The surface this antibody Fv covers is a patch of helix, loop and strand, with charged and nonpolar side chains side by side. It belongs to an AsnC/Lrp family transcriptional regulator from Paracoccaceae.

The target sequence, possibly one domain of the protein: MRCVFVQFRCQPGKTYEVADAIYAREVVSELYSTSGDYDLIAKVYIPEEADVGHWLTGALFDIPGISRTLTTMTFKAF

The starting design: VH: QVQLVQSGAEVKKPGASVKVSCKAFGYIYPFLGIHWVRQAPGQGLEWVGWIRPDTGKTNYAQKFQGRVTMTRDTSISTAYMELSRLRSDDTAVYYCARPDGLIPYLAIWGQGTMVTVSS VL: DIQMTQSPSSVSASVGDRVTIACRASESISNLLNWYQQRPGKAPQLLIYAASNLQSGVPSRFSGSGSGTDFTLTINSLQPEDFATYYCQQLLYLSRTFGGGTKLEIK

The two are predicted to dock like this:
Amino acid sequence: MRCVFVQFRCQPGKTYEVADAIYAREVVSELYSTSGDYDLIAKVYIPEEADVGHWLTGALFDIPGISRTLTTMTFKAF
Amino acid sequence: QVQLVQSGAEVKKPGASVKVSCKAFGYIYPFLGIHWVRQAPGQGLEWVGWIRPDTGKTNYAQKFQGRVTMTRDTSISTAYMELSRLRSDDTAVYYCARPDGLIPYLAIWGQGTMVTVSS
Amino acid sequence: DIQMTQSPSSVSASVGDRVTIACRASESISNLLNWYQQRPGKAPQLLIYAASNLQSGVPSRFSGSGSGTDFTLTINSLQPEDFATYYCQQLLYLSRTFGGGTKLEIK
């Protein structure tokens, strides 16, 4: 199981609805609202052998109200 | 294999509380929730709520808000649902259920716990 | 909450028949819909996930289709063990709303 961070920009007025839908996927250990260019950041667990882009699209990116995403790959946990 | 085993049947009087347990065997991901679903005799399935074992976060269906409390004891891999101020229309089988893997579909169900509320 | 409407509420059919059960969501849920089978006295069992994917061990006579708001479950060549109640469930939000169920009875 691998861990990545995903930031979400939401359509105006949609952030809480999108956050609820992200959380409902049960692939997210932590989810926070944020300031700046993005509205949410999630710590996401991905199956070890999965194609990250394909898997994230199927699990998270089809949620209505997401306008933009940024995925940050991780390598080592301290 | 993941398996969910629930506590035994309960008979309660109106106004009382009931606490149903759900013990998980083969538990893999601590952020996967335990969902509670009930079914009154001859009726359909009704989602009651959810608890996330790693954080203890809960979300309850509005109908049960203020009467249901979901807790867990991670040391024994057990989730609990407590329903208070019982009424006769709370008579139902109460199931716990959880996802199998990282996709949010309830593939693993407990055997159900019959709760009967009668005078 | 998203309202899930199933139709019909019951259907009578014979072994060997083809049966179609409908489920409609009050708003678009993409393909985020499951189907469950519940036999009398038993816990529900997952049948189809994400609208069209068969759960492991489910016979190929079961199929699901649809996206958005309109979904169907089809059973080809009905078998005696298929007489049960079928439920759809939306997965878009954590509030896992179920349809009212469709009872499939022997004719």

All structures and outcomes here come from computation, so the verdicts reflect predictions rather than measured affinities. Binder residues carry H: for the heavy chain or L: for the light chain, target residues have no prefix, and numbering runs sequentially along each chain. Each mutant is built from and compared with the reference, the best design so far.

Problem: What does L:L91W+L:L92H, a pair of swaps in CDR-L3, do to the starting design?

Solution: Computed binding stays about level, and the reference is unchanged. L:L91 only grazes R25, and the tryptophan merely brushes A24, R25 and E26. The histidine loses the backbone hydrogen bond from L:L92 to R25, while H:W50 gains packing against A24. These small changes may offset each other.

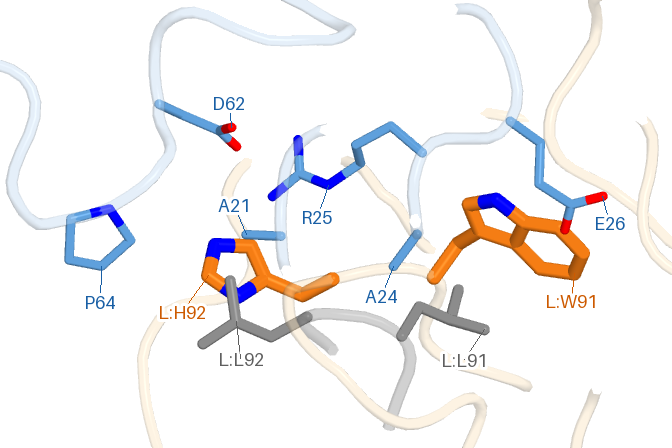
L:L91W+L:L92H, with old side chains in gray, new ones in orange, and target residues including A24, R25, E26 and D62 in blue. Dashes in these pictures mark polar contacts in a single prediction; the text counts only contacts that most of the models share.

Problem: How does H:P104W fare in CDR-H3?

Solution: Predicted affinity hardly moves, so proline stays. Both residues rest against R25, and the larger ring finds no additional steady partner.

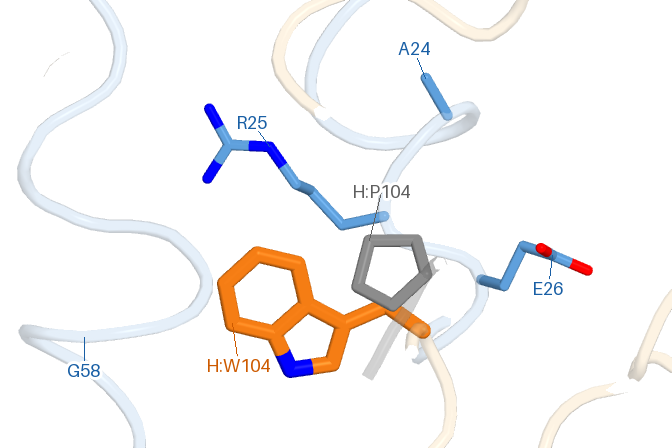
H:P104W beside target A24, R25, E26 and G58.

Problem: What follows from L:L92F in CDR-L3?

Solution: The swap is predicted to leave binding much as it is, and it is not kept. Phenylalanine preserves the backbone hydrogen bond to R25 and reaches P64, while L:S30 gains a hydrogen bond to D62. Added contacts do not always improve a design.

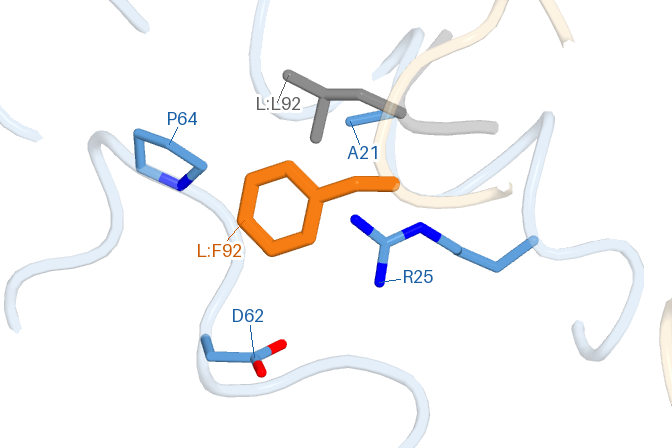
L:L92F with target A21, R25, D62 and P64.

Problem: H:K57T shortens a CDR-H2 side chain and removes its charge. What happens?

Solution: Computed binding is about the same, and the reference stands. Lysine lies against Y23, whereas threonine has no lasting contact with the target, which suggests that this packing contributes little.

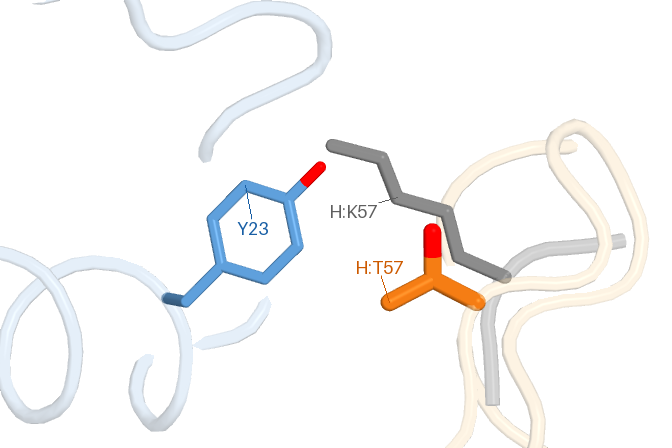
H:K57T near target Y23.

Problem: What is the effect of H:G33H in CDR-H1?

Solution: It is predicted to destabilize the complex and is dropped. Glycine hydrogen-bonds to E26 through its backbone, and a ring may crowd that close approach. This is an inference, since the mutant has no reliable modelled structure.

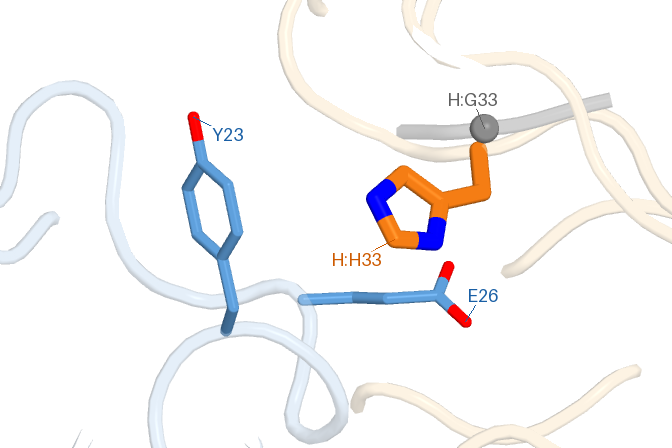
H:G33H with target Y23 and E26.

Problem: How does H:G33K, with a flexible, positive side chain, compare with the reference?

Solution: Predicted affinity falls, so glycine remains. Lysine might seem a natural partner for E26, but no dependable binding geometry emerges. Any attraction probably fails to repay the cost of fitting a side chain beside the backbone hydrogen bond.

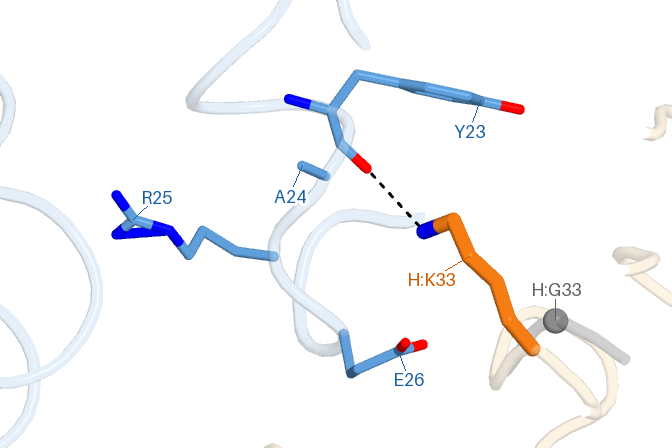
H:G33K with target Y23, A24, R25 and E26.

Problem: H:F31L trades an aromatic ring in CDR-H1 for a branched side chain. Which way does the prediction go?

Solution: Computed binding goes down, and the swap is discarded. Phenylalanine spreads across M1, E26, V27 and Y45. The placement of leucine is uncertain, but it plausibly covers this patch less well than a broad, flat ring.

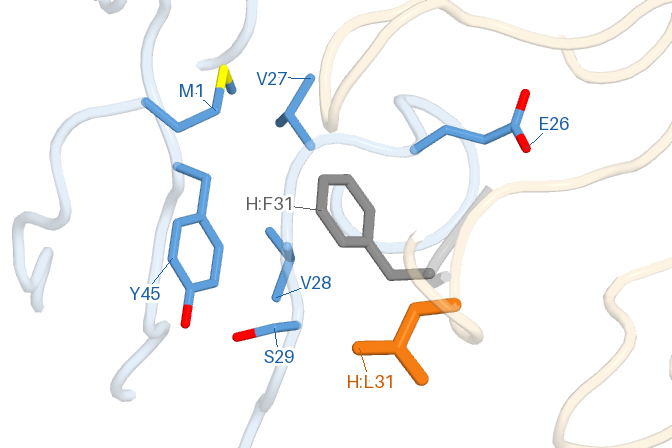
H:F31L among target M1, E26, V27, V28, S29 and Y45.

Problem: What does L:R96Y do in CDR-L3?

Solution: This swap is predicted to diminish binding, so arginine stays. L:R96 forms a salt bridge with E26 and a hydrogen bond to the backbone of A24. The mutant cannot be placed with confidence, but a neutral tyrosine cannot supply the charge pairing, a likely reason for the loss.

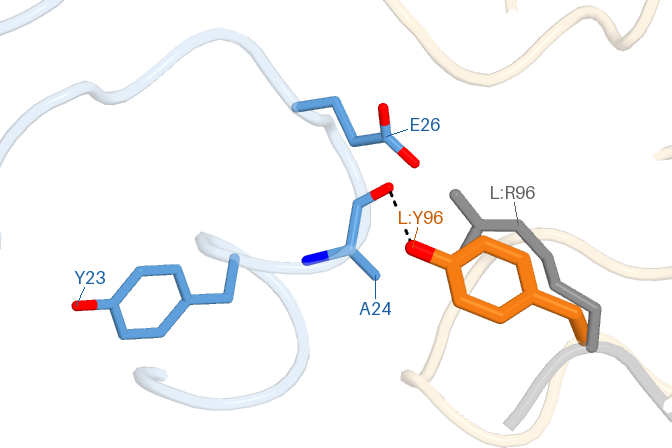
L:R96Y with target Y23, A24 and E26.

Problem: H:G33D puts a short, acidic side chain into CDR-H1. What is the result?

Solution: Predicted affinity falls sharply, and the reference holds. Where glycine offers E26 a backbone hydrogen bond, aspartate would bring both bulk and a like charge. Crowding and repulsion are reasonable suspects, though there is no trustworthy structure to confirm them.

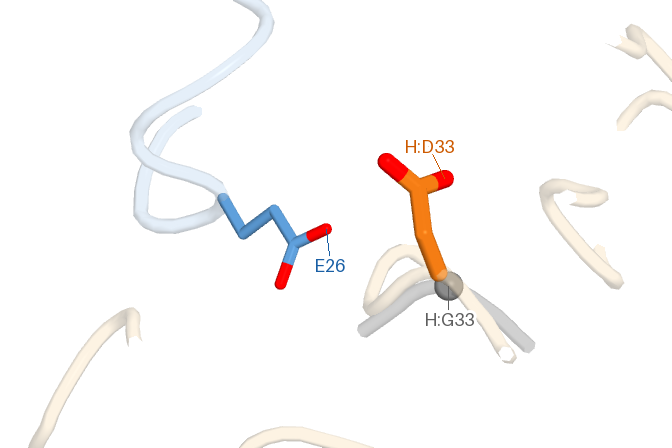
H:G33D beside target E26.

Problem: How does the CDR-H1 double mutant H:Y29R+H:G33I fare?

Solution: It is predicted to destabilize the complex greatly, and neither swap is kept. In the reference, H:Y29 leans on M1 and H:G33 bonds to E26, but the mutant's contacts are unresolved. Crowding by isoleucine would fit the other H:G33 results, although the effects of the two swaps cannot be separated.

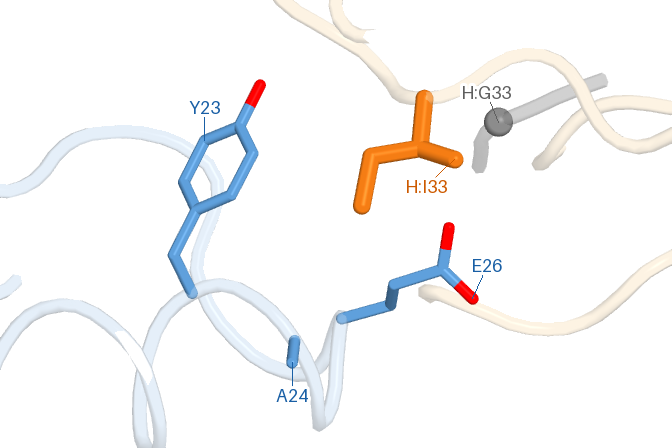
H:G33I with target Y23, A24 and E26.

Problem: What comes of L:L92Y in CDR-L3?

Solution: There is little change in computed binding, and leucine stays. Like phenylalanine, tyrosine retains the backbone bond to R25 and meets P64, with L:S30 bonding to D62. Meanwhile H:F31 loses its packing against E26 and V27. Neither aromatic swap shows a net advantage.

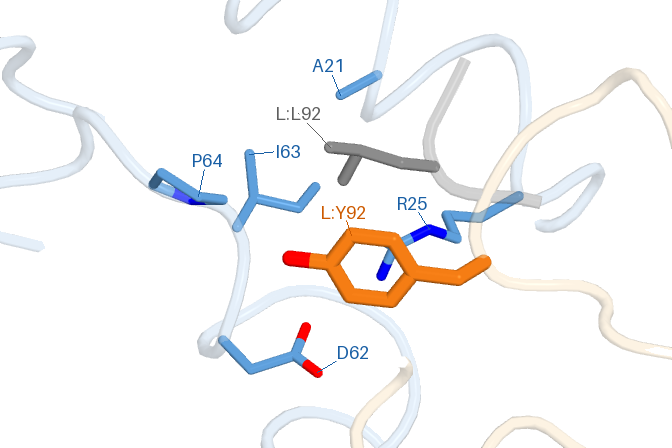
L:L92Y with target A21, R25, D62, I63 and P64.

Problem: H:R52Q+L:L94F alters CDR-H2 and CDR-L3 together. What happens?

Solution: Computed binding goes down, so the pair is set aside. H:R52 hydrogen-bonds to Y23 and the backbone of V28 and S29, and also lies against Y23 and S29. L:L94 touches A24. Glutamine may be too short for that network, or phenylalanine too bulky for its site, but the mutant's geometry is uncertain and neither swap is tested alone.

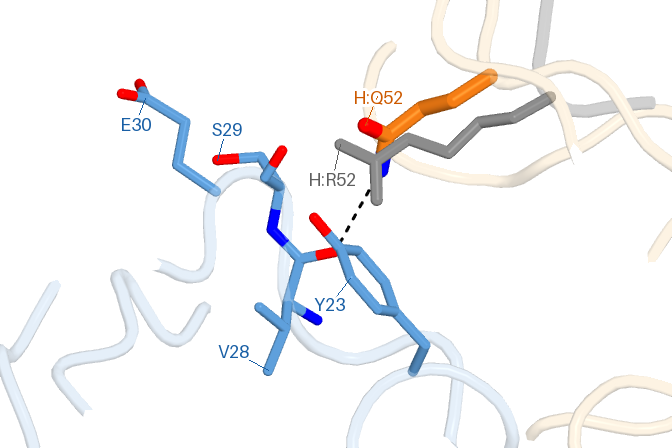
H:R52Q with target Y23, V28, S29 and E30.

Problem: What does the nonpolar swap H:G33L do in CDR-H1?

Solution: It is predicted to diminish binding and is not carried forward. No reliable structure shows what becomes of the backbone bond to E26. Still, aromatic, positive, acidic and nonpolar replacements all trail glycine, which points to a lack of room.

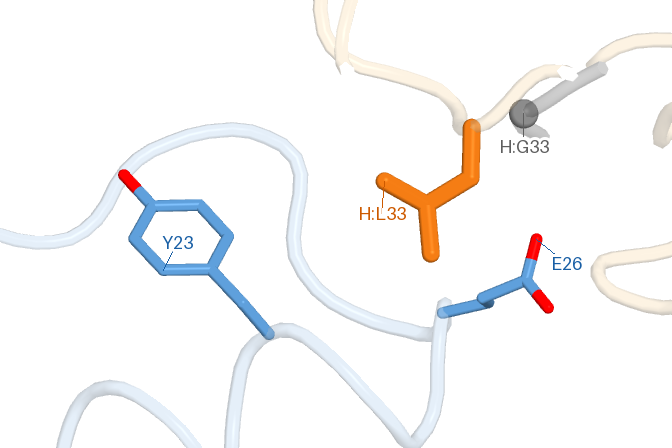
H:G33L with target Y23 and E26.

Problem: H:L32Q+H:I103T makes one position in CDR-H1 and one in CDR-H3 polar. How does the mutant compare?

Solution: Predicted affinity rises greatly, and this mutant becomes the reference. H:L32 simply packs against E26, whereas glutamine keeps that packing and adds a hydrogen bond to the E26 backbone. H:I103 has no steady target contact, and threonine only skims R25 and E26. Satisfying a polar backbone group is an appealing explanation, but the credit belongs to the pair.

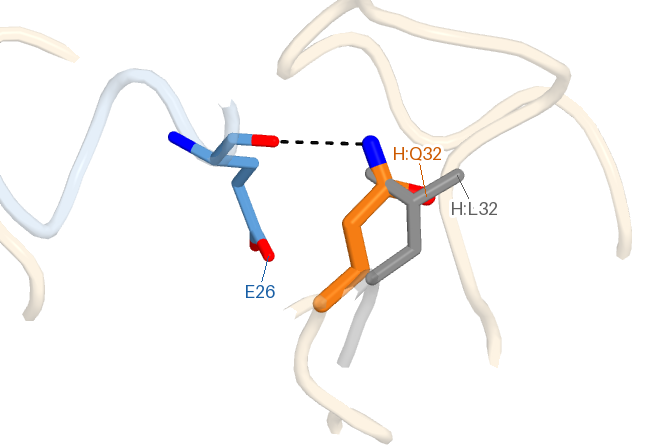
H:L32Q beside target E26.

Problem: What is the effect of L:L32G+L:L94K, in CDR-L1 and CDR-L3?

Solution: The pair is predicted to destabilize the complex and is dropped. Glycine gives up the packing of L:L32 against R25. In the current reference, L:L94 makes a backbone hydrogen bond to D20 and nestles against D20, Y23 and A24. Lysine keeps the D20 packing and gains a salt bridge there, but loses the rest.

Elsewhere, H:W50 gains packing against E26, while H:R52 stops packing against S29 and L:Y93 against D20. The new charge pair apparently cannot cover the combined losses.

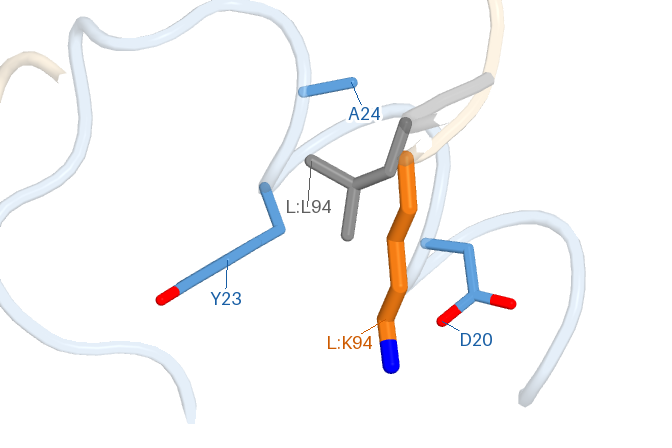
L:L94K with target D20, Y23 and A24.

Problem: L:L91D introduces a negative charge into CDR-L3. What follows?

Solution: The swap is predicted to boost binding and joins the reference. Leucine here only brushes A24, while aspartate forms a salt bridge and a backbone hydrogen bond with R25. A nearly idle position now complements a positive target side chain, which probably explains the gain.

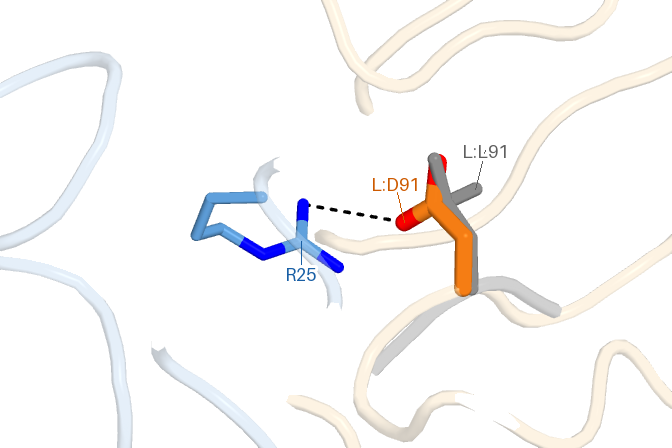
L:L91D beside target R25.

Problem: L:L94I replaces a CDR-L3 leucine with its isomer. What does that do?

Solution: Computed binding goes up, and this mutant is the new reference. Both residues make a backbone hydrogen bond to D20 and sit against D20, Y23 and A24, so the contacts do not explain the difference. Branching closer to the backbone may fit the helix surface better.

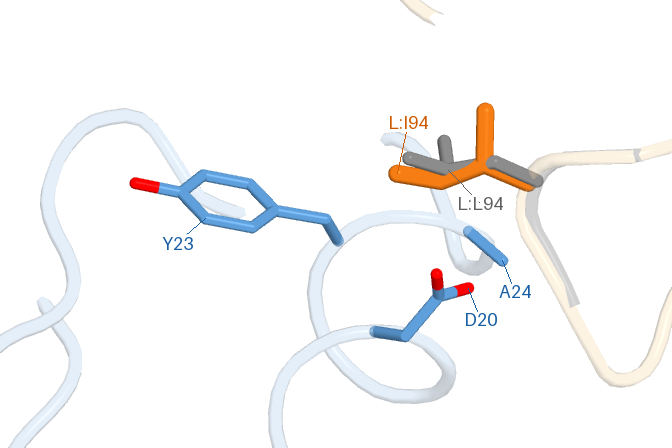
L:L94I with target D20, Y23 and A24.

Problem: How does L:N31K, which adds a positive charge to CDR-L1, fare?

Solution: Predicted affinity is essentially unchanged, and asparagine stays. It makes glancing contact with D62, while lysine settles on no target residue. A nearby opposite charge does not guarantee a salt bridge.

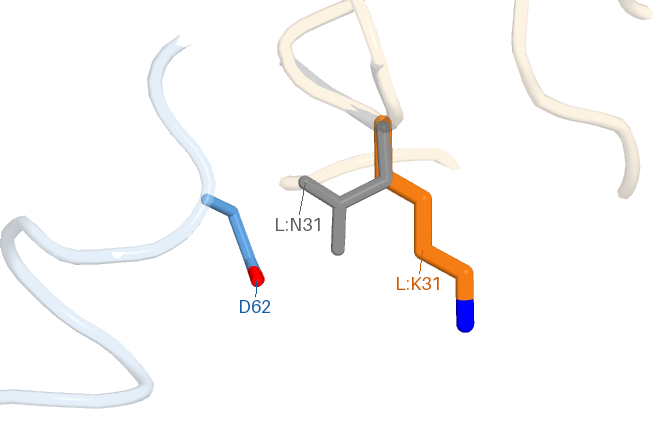
L:N31K near target D62.

The best design overall carries H:L32Q+H:I103T+L:L91D+L:L94I. Its computed binding is far better than that of the start, and its interface is modelled with confidence.

Its sequence: VH: QVQLVQSGAEVKKPGASVKVSCKAFGYIYPFQGIHWVRQAPGQGLEWVGWIRPDTGKTNYAQKFQGRVTMTRDTSISTAYMELSRLRSDDTAVYYCARPDGLTPYLAIWGQGTMVTVSS VL: DIQMTQSPSSVSASVGDRVTIACRASESISNLLNWYQQRPGKAPQLLIYAASNLQSGVPSRFSGSGSGTDFTLTINSLQPEDFATYYCQQDLYISRTFGGGTKLEIK

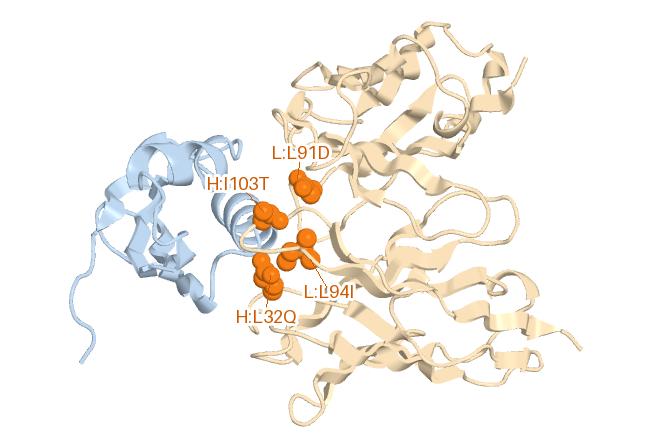
The whole final complex, with the target in pale blue, the binder in pale orange and the side chains that differ from the start as orange spheres.

The predictions favor a binder organized around target R25 and E26. E26 takes a salt bridge from L:R96 and hydrogen bonds from H:H35, H:W50 and the backbone of H:G33, while its own backbone bonds to H:Q32, a residue favored together with H:T103. R25 is best served by an acidic side chain, L:D91, with L:L32 and H:P104 packed alongside.

Around this polar center, the models favor an aromatic ring at H:F31 against V27 and Y45, and the branched, nonpolar L:I94 against D20, Y23 and A24. The best design also retains H:R52, whose long side chain reaches the backbone of V28 and S29, and the untested packing residues H:L102 and L:Y93.

The predictions argue against adding a side chain at H:G33, especially an acidic one, against trading H:F31 for leucine, and against giving up the charge of L:R96. Larger rings at L:L92 or H:P104 and a positive charge at L:N31 bring no predicted benefit.